Biochemist: The target is a carboxymuconolactone decarboxylase-like domain-containing protein from Actinomycetes: MTSRRPMSATTSEGCQMNGTNDGEATPPPTVSRRDRGIAAYARIFALPEQEVPAAFAELVGPEFAEEALQAAGGAGWWHPALTARDRSIAIITALACQGVADKRLRTHVRLGMRHGLDQDALTALAALLAGYIGYPRASITMETIKDEYAHTDRTEP

The starting design is a 77-residue minibinder: MSKALRKFLKRKFKRMERELKARQQREVDAVAAKLIAASGSGELTEEGEEILFALRYAQIQEIEALNDLAFDTLNAN

Modelled complex:
């Protein structure tokens, strides 16, 4: 037993951890690989975590959904060497290269915006990709970027 | 909001993220040092790696919350 005796209270105020001040340091709870995957897909689907497994299974079937949840709980999504911004760039690039143009691309553009990719950054990304994947696929990506910024910016007067 | 205020807030959020990451790195270094010392071998055990992974997962949640705050602030009416 070598649990760190907290500085009496352990108690800096944090959003997620501010309730633990019984005089014993409380490390963050261990989260299963599957639950980390559920957290990732909750952001992708914009759903509460508890709704994700059923919604995903309904979309792609339970076997595919379970494999995807386990994969999304792994190091690719949750490795600190890639920021959320880096991760979004990589995913948007992969979708653009495959010519994906539907809600899957829109979702990751929107998530990239939350992760710090502003319109200038996403425009630069699409322009860069055009030299590698050709203008037909890159322009689809660029149209998606413009559409998502039009939706987001409509909350400004 | 004005263009000047928007630019100021963008800089502020970038600074906040940089400072958060620096704090998070110090936290990881301190926990890793304790785990390595407790192992007796100079290397992390498998259990130590799992503890660090849980810490890093929680730290990513902190970064994402800051990113959400920044996005919501910069796009508020």

Where do they meet?

Structural biologist: The structures and each edit's effect are inferred from computation, not measured. The binder's second helix lies across target loops and helices. Binder Phe53, Ala54, Arg56, Tyr57, Ala58 and Ile60 cover a patch formed by target Pro28, Thr30, Val31, Arg36, Trp78 and Pro80. Further along, binder Glu64, Asp68 and Asp72 form salt bridges with a cluster of target arginines, Arg43, Arg87 and Arg114, while binder Phe71 rests on target Met113, Arg114 and Thr152.

Biochemist: Is R56A/E64Q likely to reinforce the interaction?

Structural biologist: No, it likely undermines it. Binder Arg56 lies against target Pro80, and binder Glu64 pairs with target Arg43 and Arg87. The variant has no reliable placement. Lost packing or lost charge could be responsible, but the edits come together, so neither can be singled out.

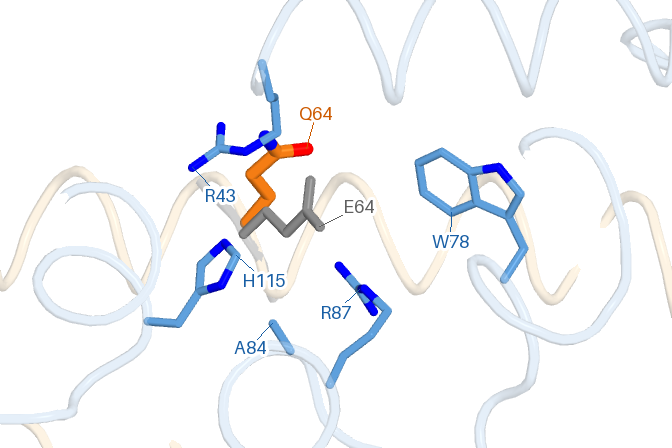
E64Q, overlaid on the earlier design's pose, with the old side chain gray, the new one orange, and target Arg43, Trp78 and Arg87 blue. In every panel, a dashed line is a polar contact in that particular model; a bond that most other predictions lack is treated as absent in the text.

Biochemist: Is binding lower or higher after D68Q?

Structural biologist: Lower, by prediction. Binder Asp68 bridges to target Arg43 and Arg114, and with neutral glutamine the binder's position becomes uncertain. That suggests the negative charge matters here.

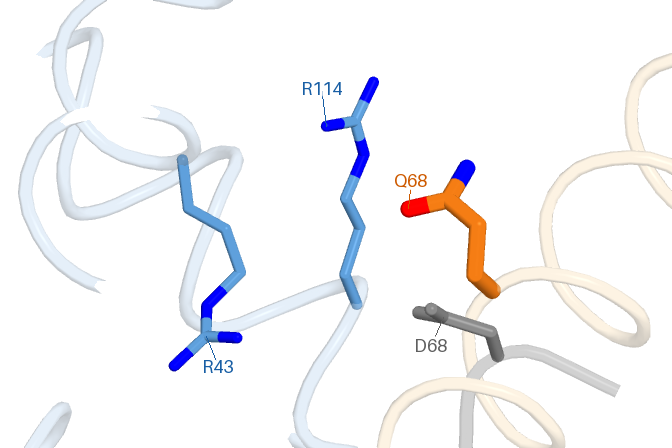
D68Q with target Arg43 and Arg114.

Biochemist: Does K34T compromise binding?

Structural biologist: No, it is predicted to match the start. Binder position 34 is on the first helix, and neither lysine nor threonine keeps a consistent target contact, although the binder shifts.

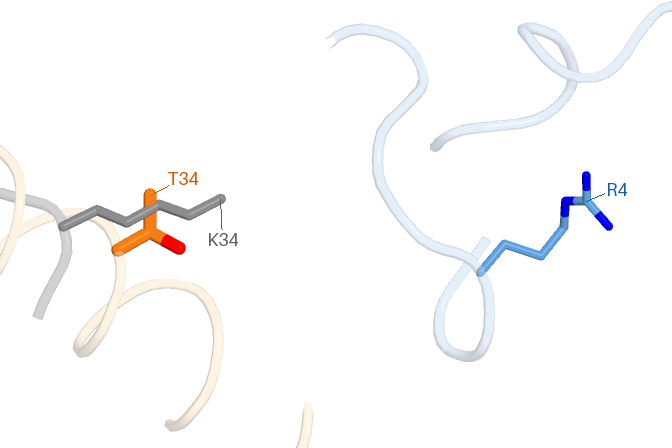
K34T with target Arg4.

Biochemist: Would F71S hurt how the binder sticks?

Structural biologist: Yes, it's predicted to hurt. Binder Phe71 covers target Met113, Arg114 and Thr152, whereas the serine variant finds no dependable pose. A small polar side chain probably cannot replace the ring's broad nonpolar surface.

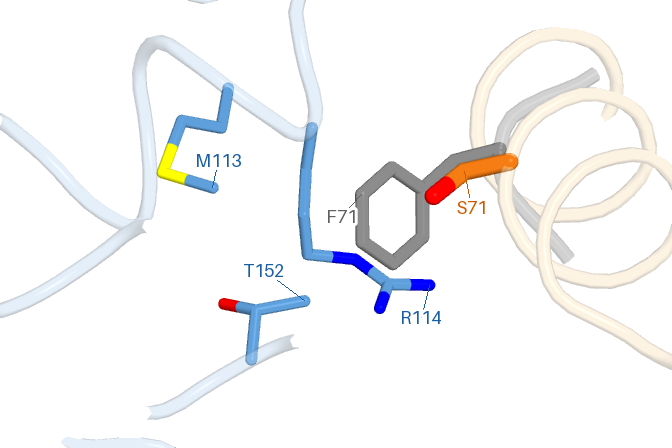
F71S with target Met113, Arg114 and Thr152.

Biochemist: Does the K34S variant outperform the start?

Structural biologist: No, they are predicted to perform alike. Like the lysine, binder Ser34 has no lasting contact with the target. The start remains the best design so far.

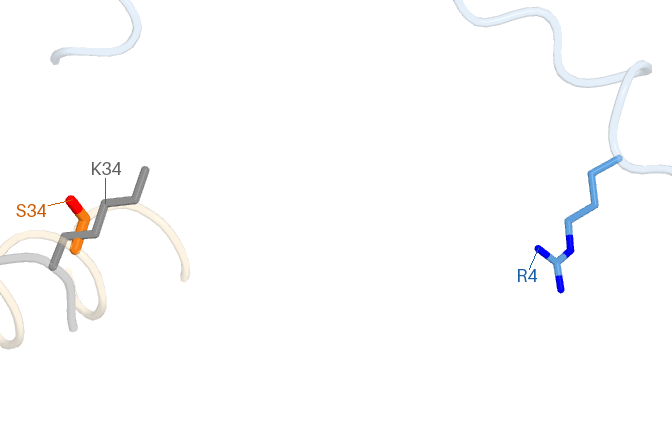
K34S with target Arg4.

Biochemist: Does A54N make the binder stick better?

Structural biologist: Yes, predicted binding improves, and the edit is carried forward. Binder Asn54 keeps alanine's contact with target Thr30 and adds a hydrogen bond to the backbone of target Val31. Loops often leave backbone groups available to an amide, which may explain the gain. The binder also shifts, bringing its Phe53 against target Ala75.

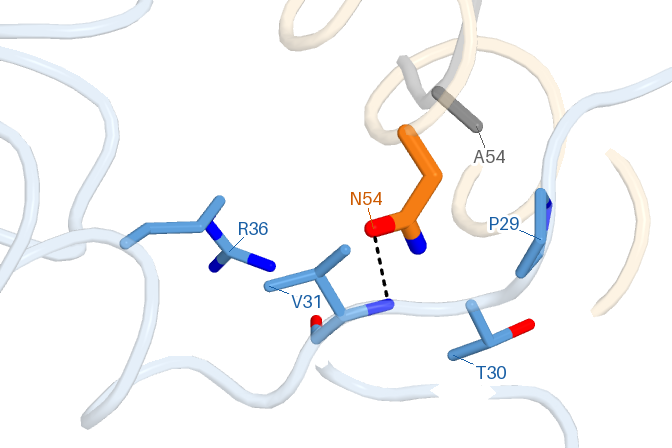
A54N with target Pro29, Thr30, Val31 and Arg36.

Biochemist: Is N75T likely to reinforce the interaction?

Structural biologist: No, it likely leaves it as is. Binder Asn75 only grazes target Thr152 and Asp153. Threonine settles against target Thr152 in a shifted pose, but this peripheral contact seems to add little, and the edit is not kept.

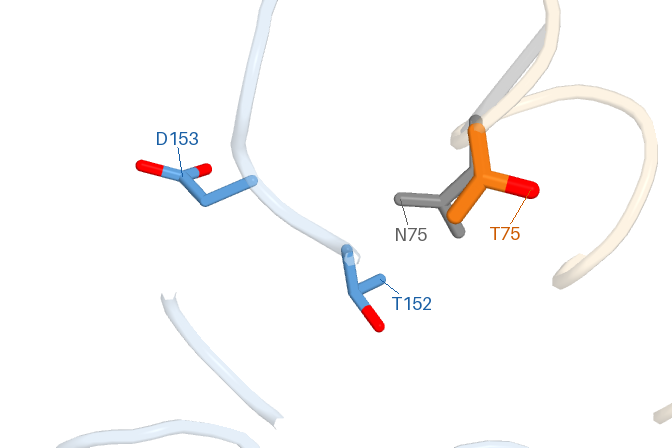
N75T with target Thr152 and Asp153.

Biochemist: Is binding lower or higher after R23Y?

Structural biologist: Neither; the prediction is essentially the same. Neither residue at this first-helix position holds on to the target. The pose moves and binder Asn54 gains a hydrogen bond to target Arg36, without evident benefit, so binder Arg23 stays.

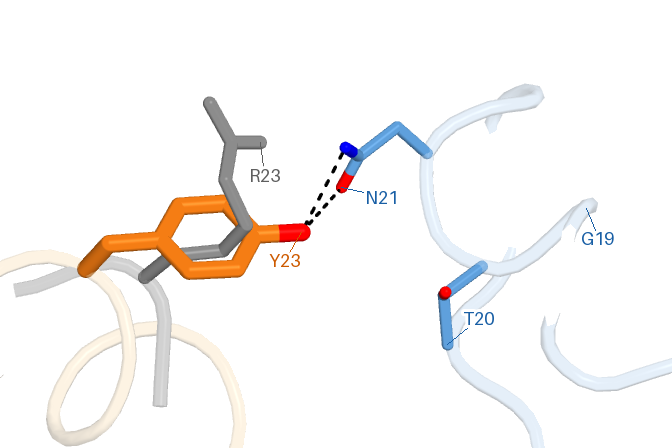
R23Y with target Gly19, Thr20 and Asn21.

Biochemist: Does D68E compromise binding relative to the best design so far?

Structural biologist: Yes, it compromises predicted binding. Binder Asp68 pairs with target Arg43 and Arg114, but the glutamate variant cannot be placed with confidence, despite keeping the charge. Glutamate and glutamine are both one carbon longer than aspartate, so length may matter here, and charge alone is evidently not enough.

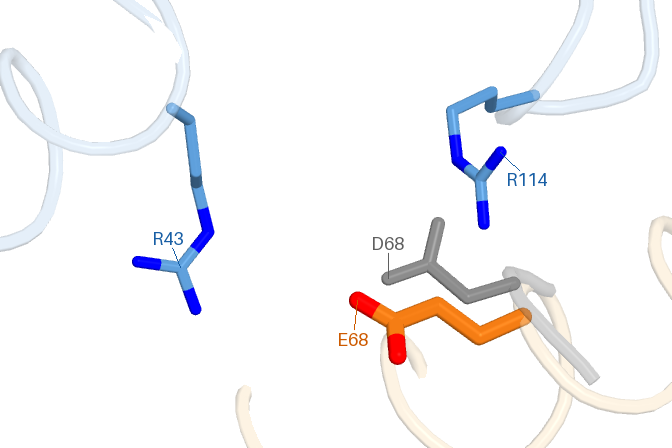
D68E with target Arg43 and Arg114.

Biochemist: Would V31R, on the binder's first helix, hurt how it sticks?

Structural biologist: No, likely no real effect, and it is not kept. The valine has no stable target contact, and arginine just brushes target Pro27 and Pro28. As the pose shifts, binder Lys10 pairs with target Asp118, and binder Asn54 trades its hydrogen bond to the target's Val31 backbone for one to target Arg36. These changes may offset each other.

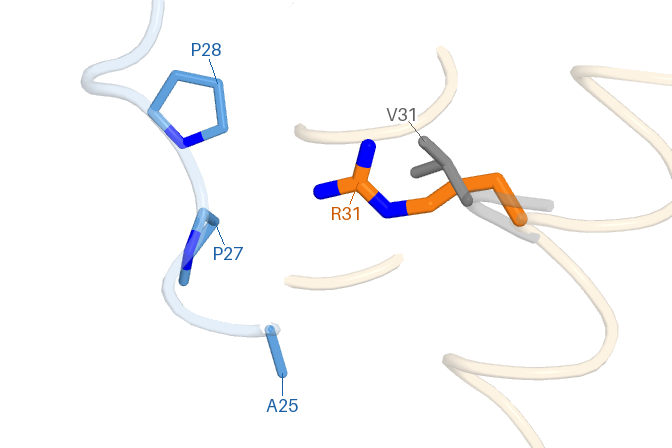
V31R with target Ala25, Pro27 and Pro28.

Biochemist: Does the E64Y variant outperform the best design so far?

Structural biologist: Yes, it is predicted to, so E64Y joins A54N. Binder Glu64 forms salt bridges with target Arg43 and Arg87. Tyrosine gives those up but, in an adjusted pose, lies against target Arg43, Trp78, Ala84 and His115. Filling this partly aromatic pocket appears to be worth more than the charge pairing.

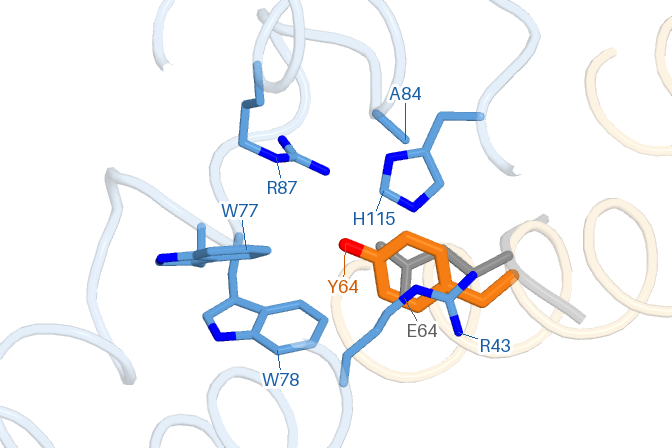
E64Y with target Arg43, Trp78, Ala84, Arg87 and His115.

Biochemist: Does N67M make the binder stick better?

Structural biologist: Yes, modelled binding improves, and the edit is kept. Binder Asn67 only skims target Arg114 and His115, while methionine nestles against target Ala84 and His115. Its flexible, nonpolar chain plausibly extends the packing around binder Tyr64. The accompanying shift costs binder Lys34 a salt bridge with target Glu24, and target Pro28 loses both a backbone hydrogen bond from binder Asn54 and contact with binder Leu55.

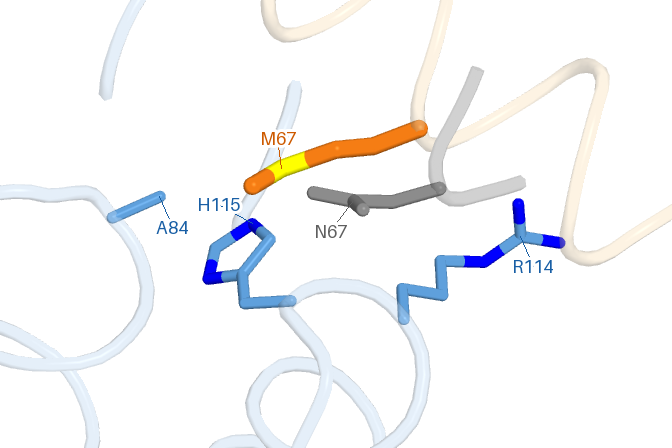
N67M with target Ala84, Arg114 and His115.

Biochemist: Is N54Y/L55A likely to reinforce the interaction?

Structural biologist: No, it likely undermines it severely. Binder Asn54 sits on target Thr30 and hydrogen-bonds to the backbone of target Pro29 and Val31. In the shifted variant, tyrosine hardly reaches target Val31 and Arg36. Binder position 55 has no consistent contact before or after, so losing the amide is the likelier cause, though neither edit is tried alone.

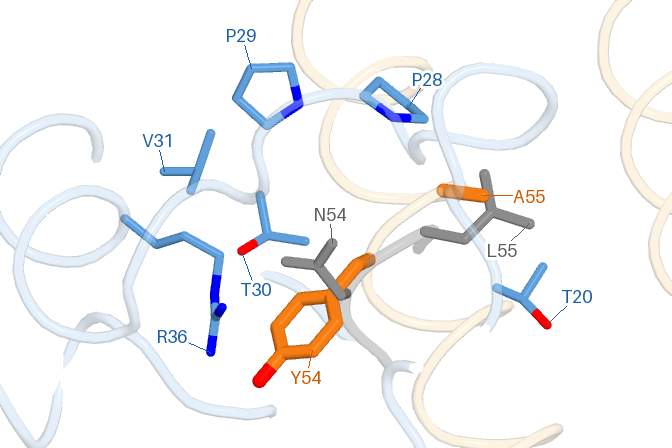
N54Y/L55A with target Pro28, Pro29, Thr30, Val31 and Arg36.

Biochemist: Is binding lower or higher after K34L?

Structural biologist: Neither; computed binding is about the same, so lysine stays. Neither side chain engages the target steadily. The pose moves, with binder Glu50 forming a salt bridge to target Arg36, and binder Asn54 hydrogen-bonding to that arginine while releasing the target's Pro29 backbone.

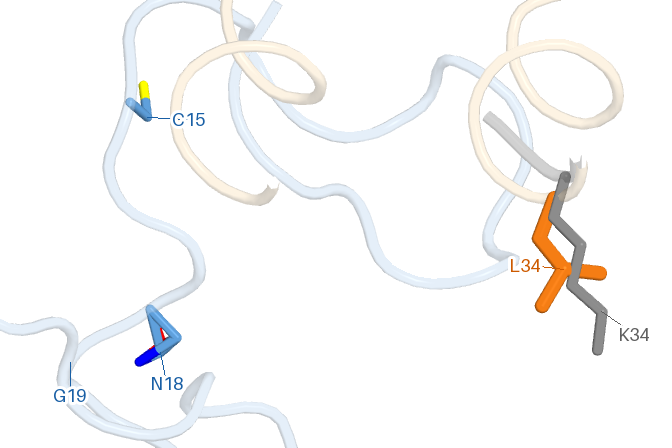
K34L with target Cys15, Asn18 and Gly19.

Biochemist: Does Y64R compromise binding?

Structural biologist: Yes, it is expected to. Binder Tyr64 contacts target Arg43, Trp78, Ala84 and His115 and hydrogen-bonds to target Arg87. Arginine still touches target Arg43 and Trp78, but puts positive charge near target Arg43 and Arg87. Repulsion and lost packing probably outweigh what the shifted pose adds: binder Glu50 pairing with target Arg36, and binder Leu55 meeting target Pro28.

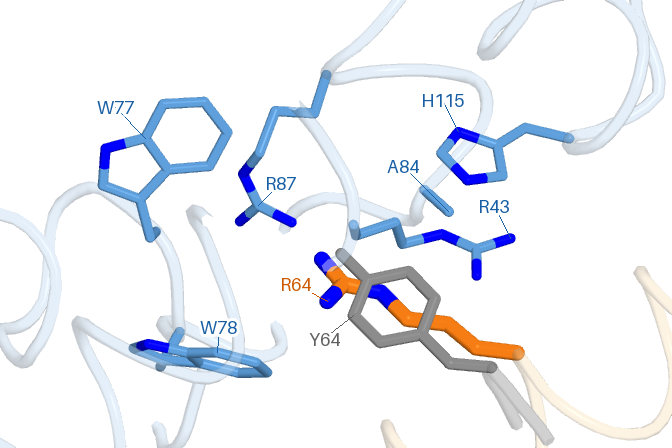
Y64R with target Arg43, Trp78, Ala84, Arg87 and His115.

Biochemist: Would A58Y hurt how the binder sticks?

Structural biologist: No, it's predicted to help, and it is carried forward. In the best design so far, binder Ala58 no longer has a steady target contact. With a shift in pose, tyrosine reaches target Pro28, Pro29 and Val31 and hydrogen-bonds to the backbone of that Pro29. Aromatic rings stack well on prolines, which probably suits this loop.

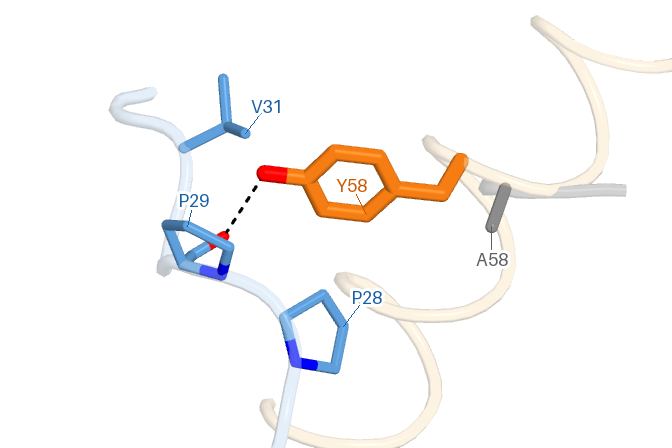
A58Y with target Pro28, Pro29 and Val31.

Biochemist: Does the R56Q variant outperform the best design so far?

Structural biologist: No, they perform alike in the predictions, so arginine stays. Both side chains rest on target Pro80, although the pose changes. This suggests that binder position 56 does not need a positive charge.

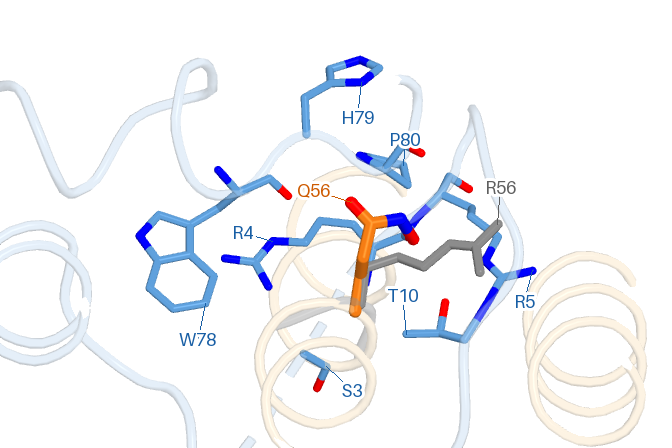
R56Q with target Trp78, His79 and Pro80.

Biochemist: Does R56F/Q61R make the binder stick better?

Structural biologist: Yes, predicted binding improves, and both edits are kept. Binder Phe56 takes over arginine's contact with target Pro80. Binder Gln61 only brushes target Ala39, Glu49 and Trp78, whereas Arg61 forms a salt bridge with that glutamate and lies against the tryptophan. As the binder shifts, its Phe53 gains target Ala75 and His79, and its Tyr64 loses target Ala84. Either the ring on proline or the new charge pair could help; their shares cannot be separated.

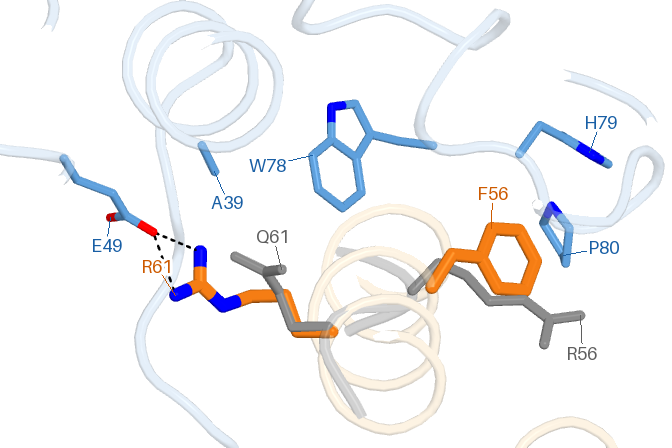
R56F/Q61R with target Glu49, Trp78, His79 and Pro80.

Biochemist: Is Y57D likely to reinforce the interaction?

Structural biologist: No, it likely undermines it greatly. Binder Tyr57 fits among target Val31, Arg36, Ala39 and Trp78, and the aspartate variant has no trustworthy pose. Despite the nearby arginine, a short acid probably leaves this space unfilled and is costly to bury.

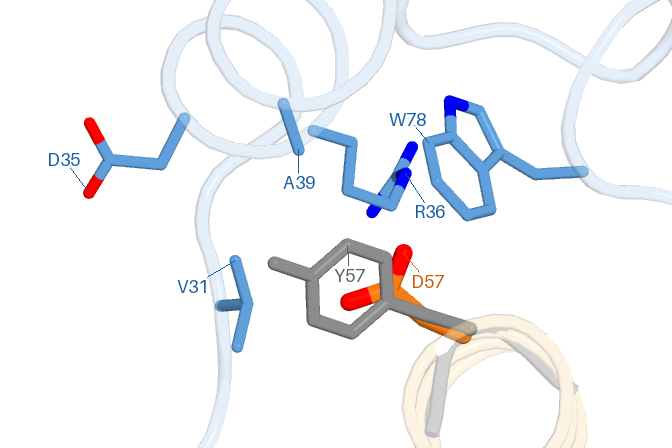
Y57D, overlaid on the earlier design's pose, with target Val31, Arg36, Ala39 and Trp78.

Biochemist: Which design ranks best overall?

Structural biologist: The one carrying A54N/R56F/A58Y/Q61R/E64Y/N67M. It is predicted to bind far better than the start, with a confidently modelled interface: MSKALRKFLKRKFKRMERELKARQQREVDAVAAKLIAASGSGELTEEGEEILFNLFYYQIREIYALMDLAFDTLNAN

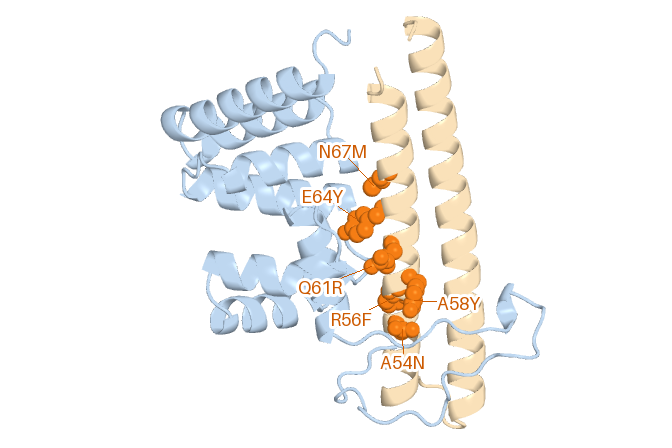
The whole final complex, with the target pale blue, the binder pale orange, and side chains that differ from the start as orange spheres.

Biochemist: What does this target want from a binder?

Structural biologist: The predictions favor an interface carried by the binder's second helix; the first-helix edits make little difference. Against the target loop from Pro28 to Val31, they favor side chains that both pack and hydrogen-bond to backbone, namely binder Asn54 and Tyr58. Around target Trp78 and Pro80, they favor the aromatic and nonpolar bulk of binder Phe53, Tyr57 and Ile60, plus Phe56 and Arg61 as a pair, the latter reaching target Glu49.

Beside target His115, they favor a ring at binder position 64 and methionine at 67. Beyond that, binder Phe71 supplies nonpolar cover, and the short acid Asp68 pairs with target Arg43 and Arg114. Binder Asp72 also pairs with target Arg114, though, like binder Phe53 and Ile60, it is never varied.

On the binder, the predictions argue against positive charge at 64, a longer or neutral replacement for Asp68, small polar residues at 57 or 71, and probably a bulky ring at 54.